# Antibody Fv variants against a DUF2190 family protein

Target, a DUF2190 family protein from Oscillospiraceae: MAEFVQKGESLNYRNEGSELIRYGEVVVLEERIGVAGIDIPAGSLGTVGVSGVYEMPAETGTAFQMGQTLWWDAENKRLTATKAASGAILAGYAAEAKAAESAAALCKL

Starting Fv, numbered sequentially along the heavy (H:) and light (L:) chains: VH: QVQLQESGAGLVKPSETLSLTCGVAGGSGGRFSLSWIRQPPGKGLEWIGEINLDGGAFYNPSLKSRVTISVDTSKSQFSLKLSSVTAADTAVYYCARFDHTLTSYLGFAYWGQGTLVTVSS VL: DIQMTQSPSILSASVGDRVTITCRASQSIKKKLAWYQQKPGKAPTLVIYDASKLYSGVPSRFSGTESGTEFTLTISSLQPDDFATYYCQQDANFPLTFGQGTKLEIK

The predicted pose of the binder on its target:
Amino acid sequence: MAEFVQKGESLNYRNEGSELIRYGEVVVLEERIGVAGIDIPAGSLGTVGVSGVYEMPAETGTAFQMGQTLWWDAENKRLTATKAASGAILAGYAAEAKAAESAAALCKL
Amino acid sequence: QVQLQESGAGLVKPSETLSLTCGVAGGSGGRFSLSWIRQPPGKGLEWIGEINLDGGAFYNPSLKSRVTISVDTSKSQFSLKLSSVTAADTAVYYCARFDHTLTSYLGFAYWGQGTLVTVSS
Amino acid sequence: DIQMTQSPSILSASVGDRVTITCRASQSIKKKLAWYQQKPGKAPTLVIYDASKLYSGVPSRFSGTESGTEFTLTISSLQPDDFATYYCQQDANFPLTFGQGTKLEIK
């Protein structure tokens, strides 16, 4: 049995790291990502957006096609079309095409 | 072009409340927060706190019990109130905007001119 | 709180000199450091952001570097307009904190 709680376009998130998370930063949620909706100081509770289209850093040298599954490369803090062999983090999909030389892309979460 | 301008009384009596307003012109879009920063005459800079446009505010713990920062987006203004002031609160008060991009923290690129507030009997 | 310690407090130099100002953070702040210039009676102005990136309109004689928790502002050939007080500032965590300042004076 399940009961409705909220639409889930944003989630509560506690910053358990040692650094401030600025509004607009990508936050890793285990196997997915969110985008900080406010500045979130270390140890503090804030919100992360988990739905919508976001402009995010992206790998260069690879084009994306609209609807292509995108992954988060946590080491380089950017979108990639390449799923890591282990520990893959799903970002969403490309909301429009990205030229190979572009360093940013629109990602639908 | 982003422009910031402080306003308010330049003289405040001890134990009373210091009250300042910052008018914000320009500044379409982008990722930013708004801060109050103060500088006692001849001394360094102290961050007082910041506010997001949704009204979330964060304060320097050294001032937290006495400080309130608020925003009125309909008037493009944000304000500072500092209660129970003493001579130690005499300073130039600045409003400033902290910006960042997808990959960079631009820092406080935009500052008001500053306004001196003197706490004196 | 992250403490930012600048050295020296006062630096005397001549036009044409290469000068360095150092800022040390009390813990890791990665590249979340900015440098500001302030002249008497004026608001601070941004010089360097992200530890090493030059802000728009700032002369190329200014540069920033970092190594661990130490950050350096360098002016390669000092000009008359560069005599001012310089502050570093971290934005790695709240409260945001500034170094105590370095006054750069004409010799």
């Amino acid at each position: 049995m399940a009961e409705f709680v909220q639409k889930g376009e944003s989630l509560n998130y506690r910053n358990e790291g040692s650094e401030l998370i600025r509004y607009g930063e990508v936050v890793v949620l285990e196997e997915r990502i969110g985008v900080a909706g406010i500045d979130i100081p270390a140890g503090s509770l804030g919100t992360v957006g988990v739905s919508g289209v976001y402009e995010m850093p992206a790998e260069t040298g690879t084009a994306f096609q609209m609807g292509q599954t995108l992954w988060w490369d946590a080491e380089n803090k950017r979108l990639t079309a390449t799923k890591a062999a282990s520990g893959a983090i799903l970002a969403g999909y490309a909301a429009e095409a990205k030229a190979a030389e572009s360093a940013a892309a629109l990602c639908k979460l | 072009q982003v422009q910031l301008q402080e306003s308010g009384a330049g003289l405040v009596k001890p134990s009373e409340t210091l009250s300042l307003t910052c008018g914000v012109a320009g500044g379409s879009g982008g990722r930013f927060s708004l801060s109050w920063i103060r500088q006692p005459p001849g001394k360094g800079l102290e961050w007082i706190g910041e506010i997001n446009l949704d009204g979330g505010a964060f304060y320097n713990p050294s001032l937290k019990s006495r400080v309130t920062i608020s925003v009125d987006t309909s008037k493009s203004q944000f304000s500072l109130k500092l209660s129970s002031v003493t001579a130690a609160d005499t300073a130039v008060y600045y409003c400033a905007r902290f910006d960042h991009t997808l990959t960079s923290y631009l820092g406080f690129a935009y500052w008001g001119q500053g306004t001196l507030v003197t706490v004196s009997s | 709180d992250i403490q930012m310690t600048q050295s020296p407090s006062i630096l005397s130099a001549s036009v044409g000199d290469r000068v360095t100002i150092t800022c040390r953070a009390s813990q890791s702040i990665k590249k979340k450091l900015a440098w500001y210039q302030q002249k008497p009676g004026k608001a601070p102005t941004l010089v360097i952001y992200d530890a090493s990136k030059l802000y728009s309109g700032v002369p190329s004689r200014f540069s920033g570097t970092e190594s661990g928790t130490e950050f350096t502002l360098t002016i390669s050939s000092l000009q008359p307009d560069d005599f001012a007080t310089y502050y570093c500032q971290q934005d790695a965590n709240f409260p945001l904190t500034f170094g105590q300042g370095t006054k750069l004076e004409i010799k």

All structures and binding changes described here are computational predictions, not measurements.

## H:Phe98Glu and L:Ala92Met

In the H:Phe98Glu, L:Ala92Met mutant, the binder's predicted hold on the target is essentially unchanged. H:Glu98 replaces a ring contact with target Arg22 by a salt bridge, and L:Asp91 also pairs with that arginine. L:Met92 keeps the backbone hydrogen bond to target Leu20 and reaches Ser18 and Glu19. The new contacts bring no net gain, so the starting design remains the parent sequence.

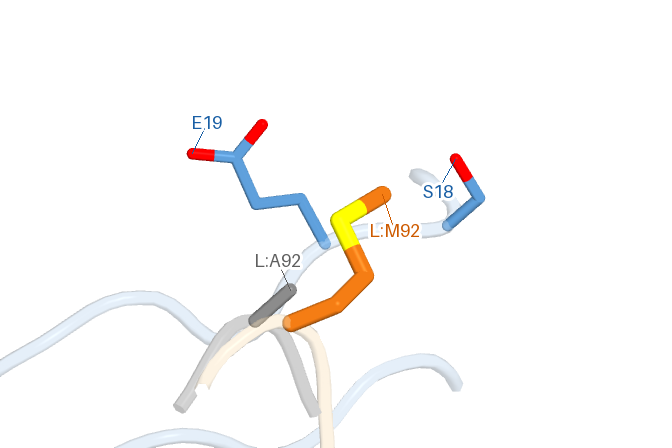
L:Ala92Met beside target Ser18 and Glu19, with the old side chain gray, the new one orange and target residues blue. In every panel, a dashed line is a polar contact in that particular model; the text follows the consensus of the predictions, so the two can differ.

## H:Asn52Asp and H:Tyr105Ser

The predicted effect of H:Asn52Asp with H:Tyr105Ser on affinity is severely detrimental. In the parent sequence, H:Asn52 grazes target Ile38 and Asp39, while H:Tyr105 lies against Arg22 and hydrogen-bonds to Glu25. The mutant cannot be placed reliably on the target. Repulsion between H:Asp52 and target Asp39 is plausible, but neither substitution is tested alone.

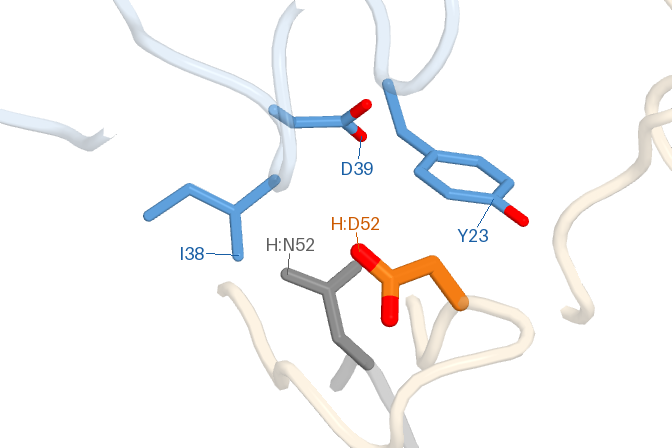
H:Asn52Asp with target Tyr23, Ile38 and Asp39.

## H:Asp54Met and L:Ala92Phe

Incorporating H:Asp54Met and L:Ala92Phe is predicted to boost affinity. L:Phe92 lays its ring against target Ser18 and Glu19 while preserving the backbone bond to Leu20. At H:54, a faint contact shifts from target Ile38 to Gly37, and elsewhere H:His100 loses its hydrogen bond to the Tyr23 backbone. The gain may come from the added ring, from removing a negative charge near target Asp39, or both. Both substitutions enter the parent sequence.

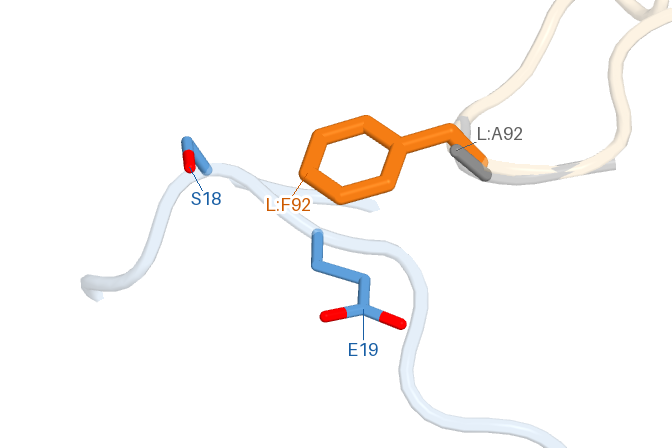
L:Ala92Phe with target Ser18 and Glu19.

## H:Tyr105Asp

For H:Tyr105Asp, modelled binding to the target is about steady. The tyrosine rests on target Arg22 and Glu25 and hydrogen-bonds to the latter, whereas aspartate makes no lasting contact. H:Met54 now meets target Tyr23 and H:His100 meets Arg22, which may compensate. The parent sequence keeps tyrosine.

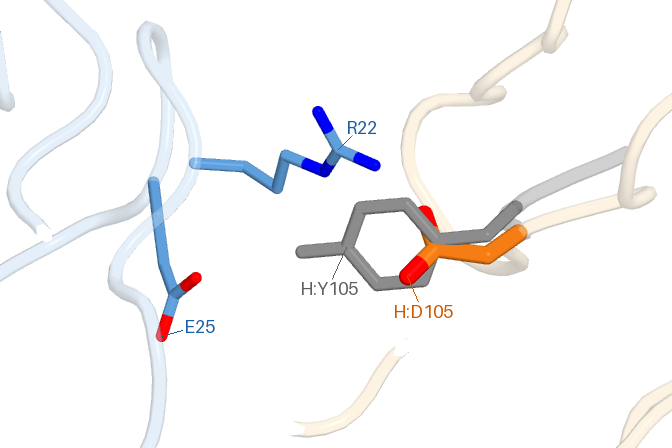
H:Tyr105Asp with target Arg22 and Glu25.

## H:Phe98Leu and L:Asn93Glu

H:Phe98Leu with L:Asn93Glu gives a far worse predicted binder. Leucine still touches target Arg22, but L:Glu93 gives up asparagine's hydrogen bond to the Ala42 backbone and only skims Ser18 and Leu20. New contacts from H:Arg31 to target Tyr23 and from L:Asp91 to Arg22 do not rescue the mutant. Trading a hydrogen-bonding amide for a charge near an acidic surface is a likely cost, though losing the ring may contribute.

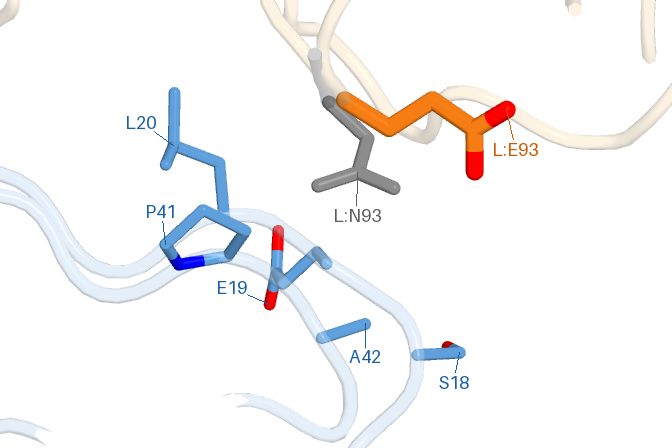
L:Asn93Glu with target Ser18, Glu19, Leu20, Pro41 and Ala42.

## H:Phe58Arg

H:Phe58Arg is expected to weaken binding. Phenylalanine covers target Asp39 and Pro41. Arginine stays against Pro41 and hydrogen-bonds to the Asp39 backbone, but forms no salt bridge. This loop appears to favor a flat ring here over a complementary charge.

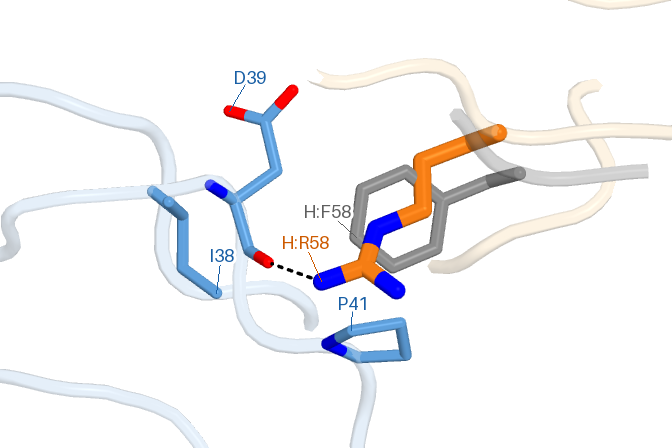
H:Phe58Arg with target Ile38, Asp39 and Pro41.

## H:His100Met

In the H:His100Met mutant, the binder's computed hold on the target is stronger. Histidine only brushes target Tyr23 in the parent sequence, while methionine settles against Arg22. Around it, H:Arg31 and H:Met54 gain contact with target Tyr23, and L:Phe94 with Arg22. A flexible, nonpolar side chain probably suits the arginine's aliphatic stem and lets its neighbors close in. H:Met100 joins the parent sequence.

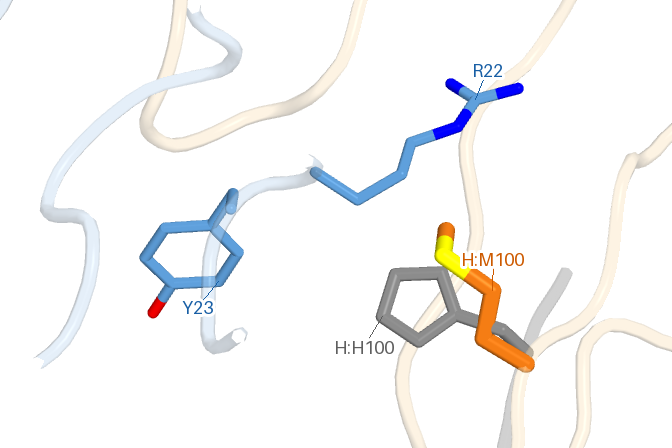
H:His100Met with target Arg22 and Tyr23.

## L:Asn93Trp and L:Phe94Gln

The expected effect of L:Asn93Trp with L:Phe94Gln on affinity is detrimental. In the parent sequence, L:Asn93 bonds to the target Ala42 backbone and L:Phe94 nestles among Leu20, Arg22 and Pro41. The mutant docks differently: tryptophan lies on target Asn12, Arg14 and Leu45, and glutamine meets Asn12 and Leu45. The original pair seems to help set the binder's orientation.

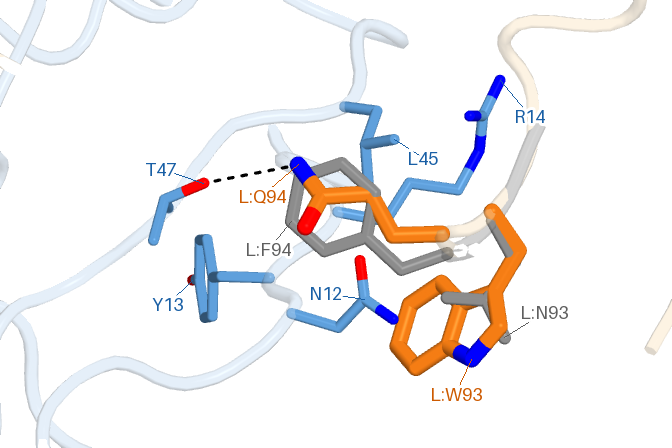
L:Asn93Trp and L:Phe94Gln with target Asn12, Tyr13, Arg14, Leu45 and Thr47, the old binder overlaid on the new pose.

## H:Tyr105Phe

Incorporating H:Tyr105Phe is not predicted to alter affinity appreciably. The ring still sits against target Arg22 and Glu25, and only the hydrogen bond to Glu25 disappears. That bond apparently adds little, perhaps because water serves the glutamate equally well. The parent sequence is retained.

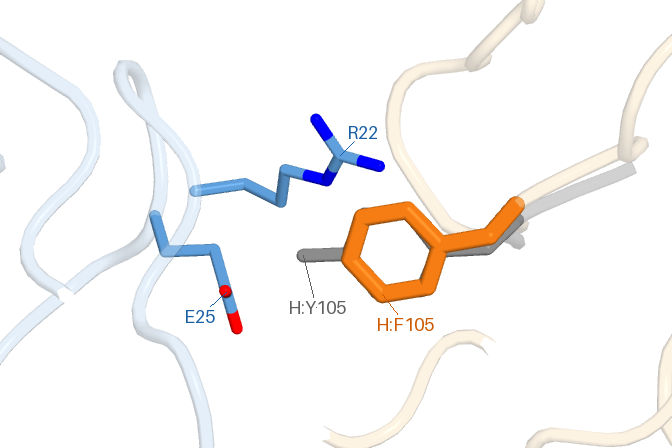
H:Tyr105Phe with target Arg22 and Glu25.

## L:Phe92His

For L:Phe92His, predicted binding to the target is lower. Histidine keeps the backbone bond to target Leu20 and the contact with Glu19, and adds hydrogen bonds to Glu19 and the Ser18 backbone. However, it no longer lies snugly on Ser18, and H:Met54 loses target Tyr23. The polar bonds may not repay the cost of stripping water from histidine.

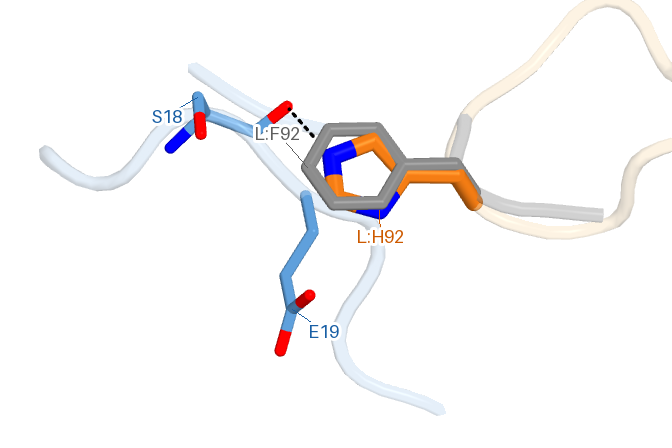
L:Phe92His with target Ser18 and Glu19.

## H:Arg31Glu and H:Tyr105Arg

H:Arg31Glu with H:Tyr105Arg is modelled as a far worse binder. H:Arg31 touches target Tyr23 and Gly24 and hydrogen-bonds to the Gly24 backbone; glutamate keeps only the Tyr23 contact. H:Arg105 forms a salt bridge with target Glu25 but lies against the like-charged Arg22. L:Phe94 shifts from target Arg22 to Asp39, and H:Met54 reaches Gly37. Reversing the charge at H:31 near an acidic surface could explain the drop, although this pair cannot separate the two effects.

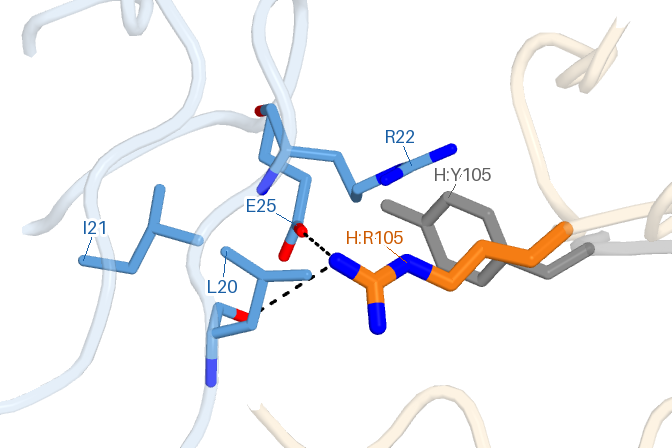
H:Tyr105Arg with target Leu20, Ile21, Arg22 and Glu25.

## H:Met100Tyr and L:Lys30Ser

H:Met100Tyr with L:Lys30Ser is expected to weaken binding. Tyrosine exchanges methionine's contact with target Arg22 for a hydrogen bond to the Tyr23 backbone, and H:Arg31 no longer rests on Tyr23. Serine loses lysine's salt bridge to target Glu19 and finds no stable partner. Either loss could account for the result.

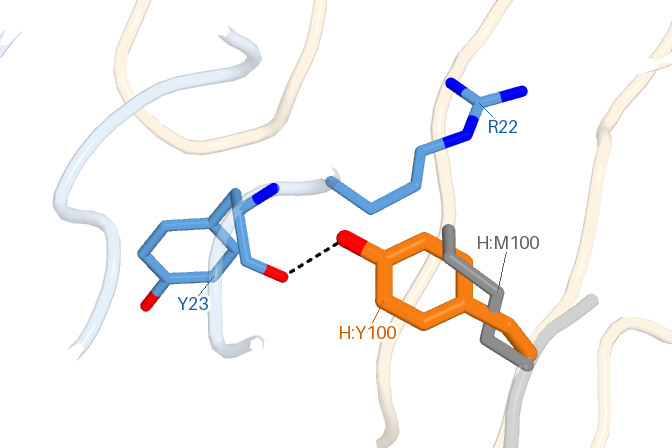
H:Met100Tyr with target Arg22 and Tyr23.

## H:Arg31Thr and L:Lys30Asn

In the H:Arg31Thr, L:Lys30Asn mutant, the predicted hold on the target is much weaker. Threonine stays on target Tyr23 but loses Gly24 and the hydrogen bond to its backbone. Asparagine reduces the salt bridge with target Glu19 to a hydrogen bond. Both substitutions remove positive charge, which this surface probably favors at these positions.

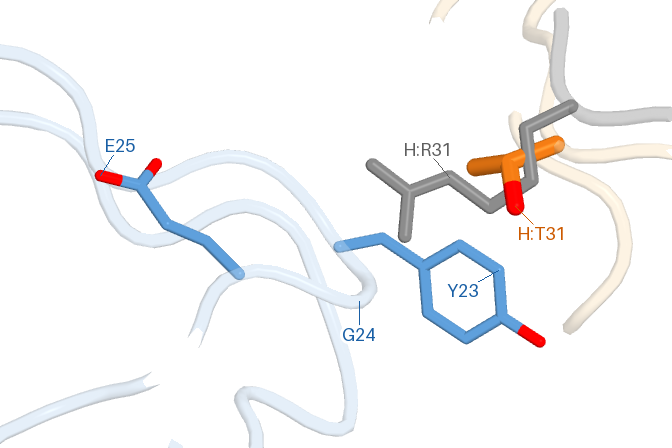
H:Arg31Thr with target Tyr23, Gly24 and Glu25.

## H:Leu106Ile and L:Phe92Asn

The computed effect of H:Leu106Ile with L:Phe92Asn on affinity is detrimental. Neither side chain at H:106 engages the target consistently. L:Asn92 keeps the backbone bond to target Leu20 but gives up the ring's coverage of Ser18 and Glu19, and H:Tyr105 no longer presses on Glu25. As with histidine, a polar residue at L:92 seems a poor replacement for phenylalanine.

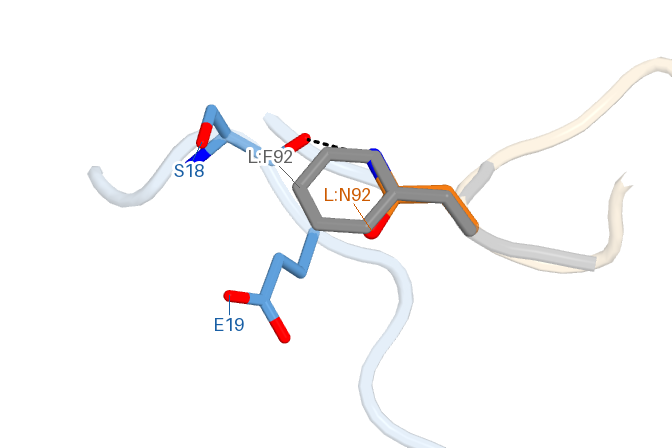
L:Phe92Asn with target Ser18 and Glu19.

## H:Leu106Ile

Incorporating H:Leu106Ile alone is predicted to leave affinity about the same. The position has no persistent target contact before or after, and the parent sequence keeps leucine. This points to L:Phe92Asn as the cause of the previous mutant's decline.

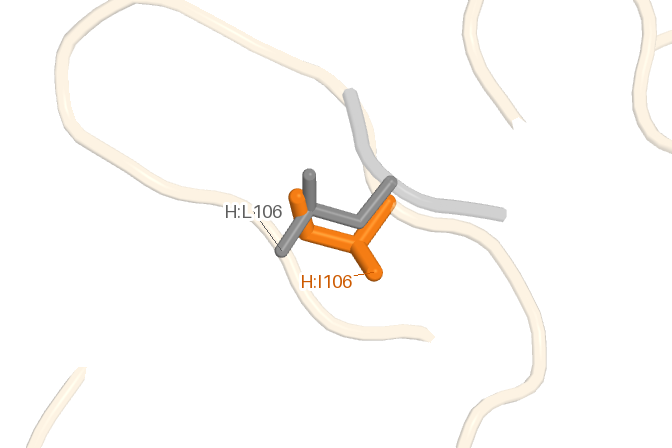
H:Leu106Ile, with no target residue near enough to draw.

## H:Met54Ile and H:Phe98Asn

For H:Met54Ile with H:Phe98Asn, modelled binding to the target is lower. Isoleucine preserves the contact with target Tyr23, but asparagine hardly reaches Arg22. L:Phe94 also loses target Arg22, and H:Tyr105 eases away from Glu25. A looser enclosure around the arginine is the likelier explanation, though the substitutions are not tested separately.

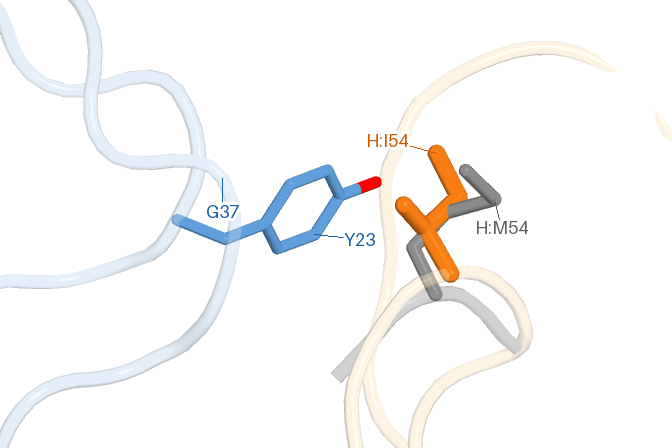
H:Met54Ile with target Tyr23 and Gly37.

## H:Gly56Gln and H:Tyr105Arg

H:Gly56Gln with H:Tyr105Arg gives a better predicted binder. Where glycine has no lasting contact, glutamine lies along target Ile38 and Asp39 and hydrogen-bonds to the Asp39 backbone; H:Met54 also reaches Ile38. H:Arg105 stays against target Arg22, as tyrosine does, but forms salt bridges with Glu19 and Glu25 and bonds to the Leu20 backbone. These gains appear to outweigh the like charges brought together, H:Arg105 by target Arg22 and L:Lys32 by target Lys77.

Both substitutions are carried forward. The same arginine fares far worse alongside H:Arg31Glu, so the accompanying substitution matters, and neither member of this pair can be credited alone.

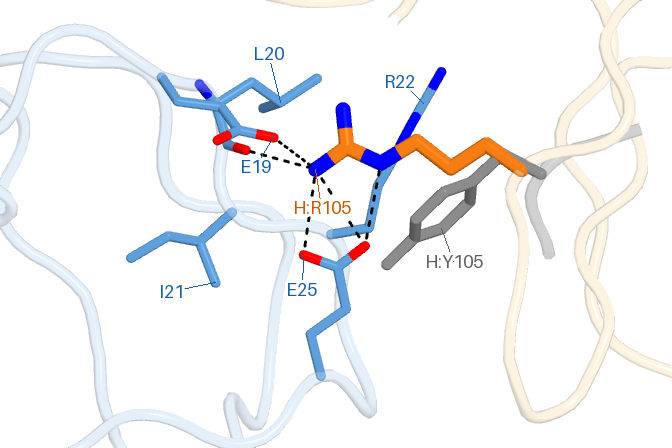
H:Tyr105Arg with target Glu19, Leu20, Ile21, Arg22 and Glu25.

## H:Asp54Met, H:Gly56Gln, H:His100Met, H:Tyr105Arg and L:Ala92Phe combined

These five substitutions make the best design of the series, with a confidently modelled interface and far better predicted binding than the start.

Final sequence: VH: QVQLQESGAGLVKPSETLSLTCGVAGGSGGRFSLSWIRQPPGKGLEWIGEINLMGQAFYNPSLKSRVTISVDTSKSQFSLKLSSVTAADTAVYYCARFDMTLTSRLGFAYWGQGTLVTVSS VL: DIQMTQSPSILSASVGDRVTITCRASQSIKKKLAWYQQKPGKAPTLVIYDASKLYSGVPSRFSGTESGTEFTLTISSLQPDDFATYYCQQDFNFPLTFGQGTKLEIK

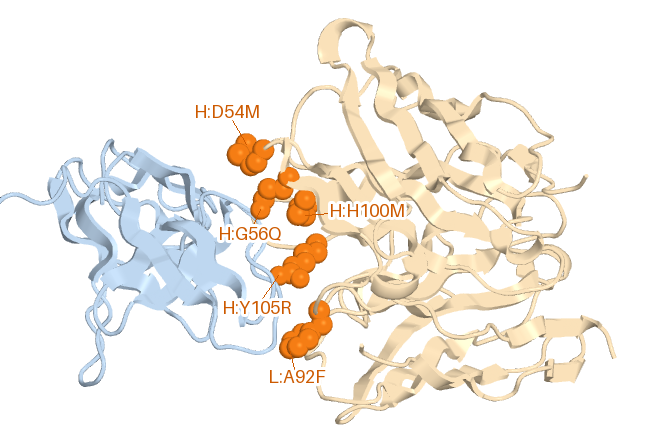
The whole final complex, with the target pale blue, the binder pale orange and side chains that differ from the start as orange spheres.

## What the predictions favor

The predictions favor a nonpolar enclosure around target Arg22, built from H:Phe98, H:Met100 and L:Phe94, with H:Glu50 supplying the countercharge. They also favor phenylalanine at L:92, over target Ser18 and Glu19, and at H:58, over Asp39 and Pro41. Single substitutions support the choices at H:58, H:100 and L:92 most directly.

Paired substitutions suggest keeping positive side chains at L:30, facing target Glu19, and H:31, beside Tyr23, along with amides at L:93 and H:56 that bond to the target backbone. H:Met54 provides nonpolar contact with target Tyr23 and Ile38. H:105 is more permissive: tyrosine, phenylalanine and aspartate fare similarly, and arginine bridges target Glu19 and Glu25 in the best design.

The predictions argue against adding acidic residues at H:31, H:52 or L:93, and against replacing L:Asn93 and L:Phe94 together, although all of this rests on double mutants. They also disfavor trading the rings at H:58 or L:92 for polar side chains, even ones that add hydrogen bonds.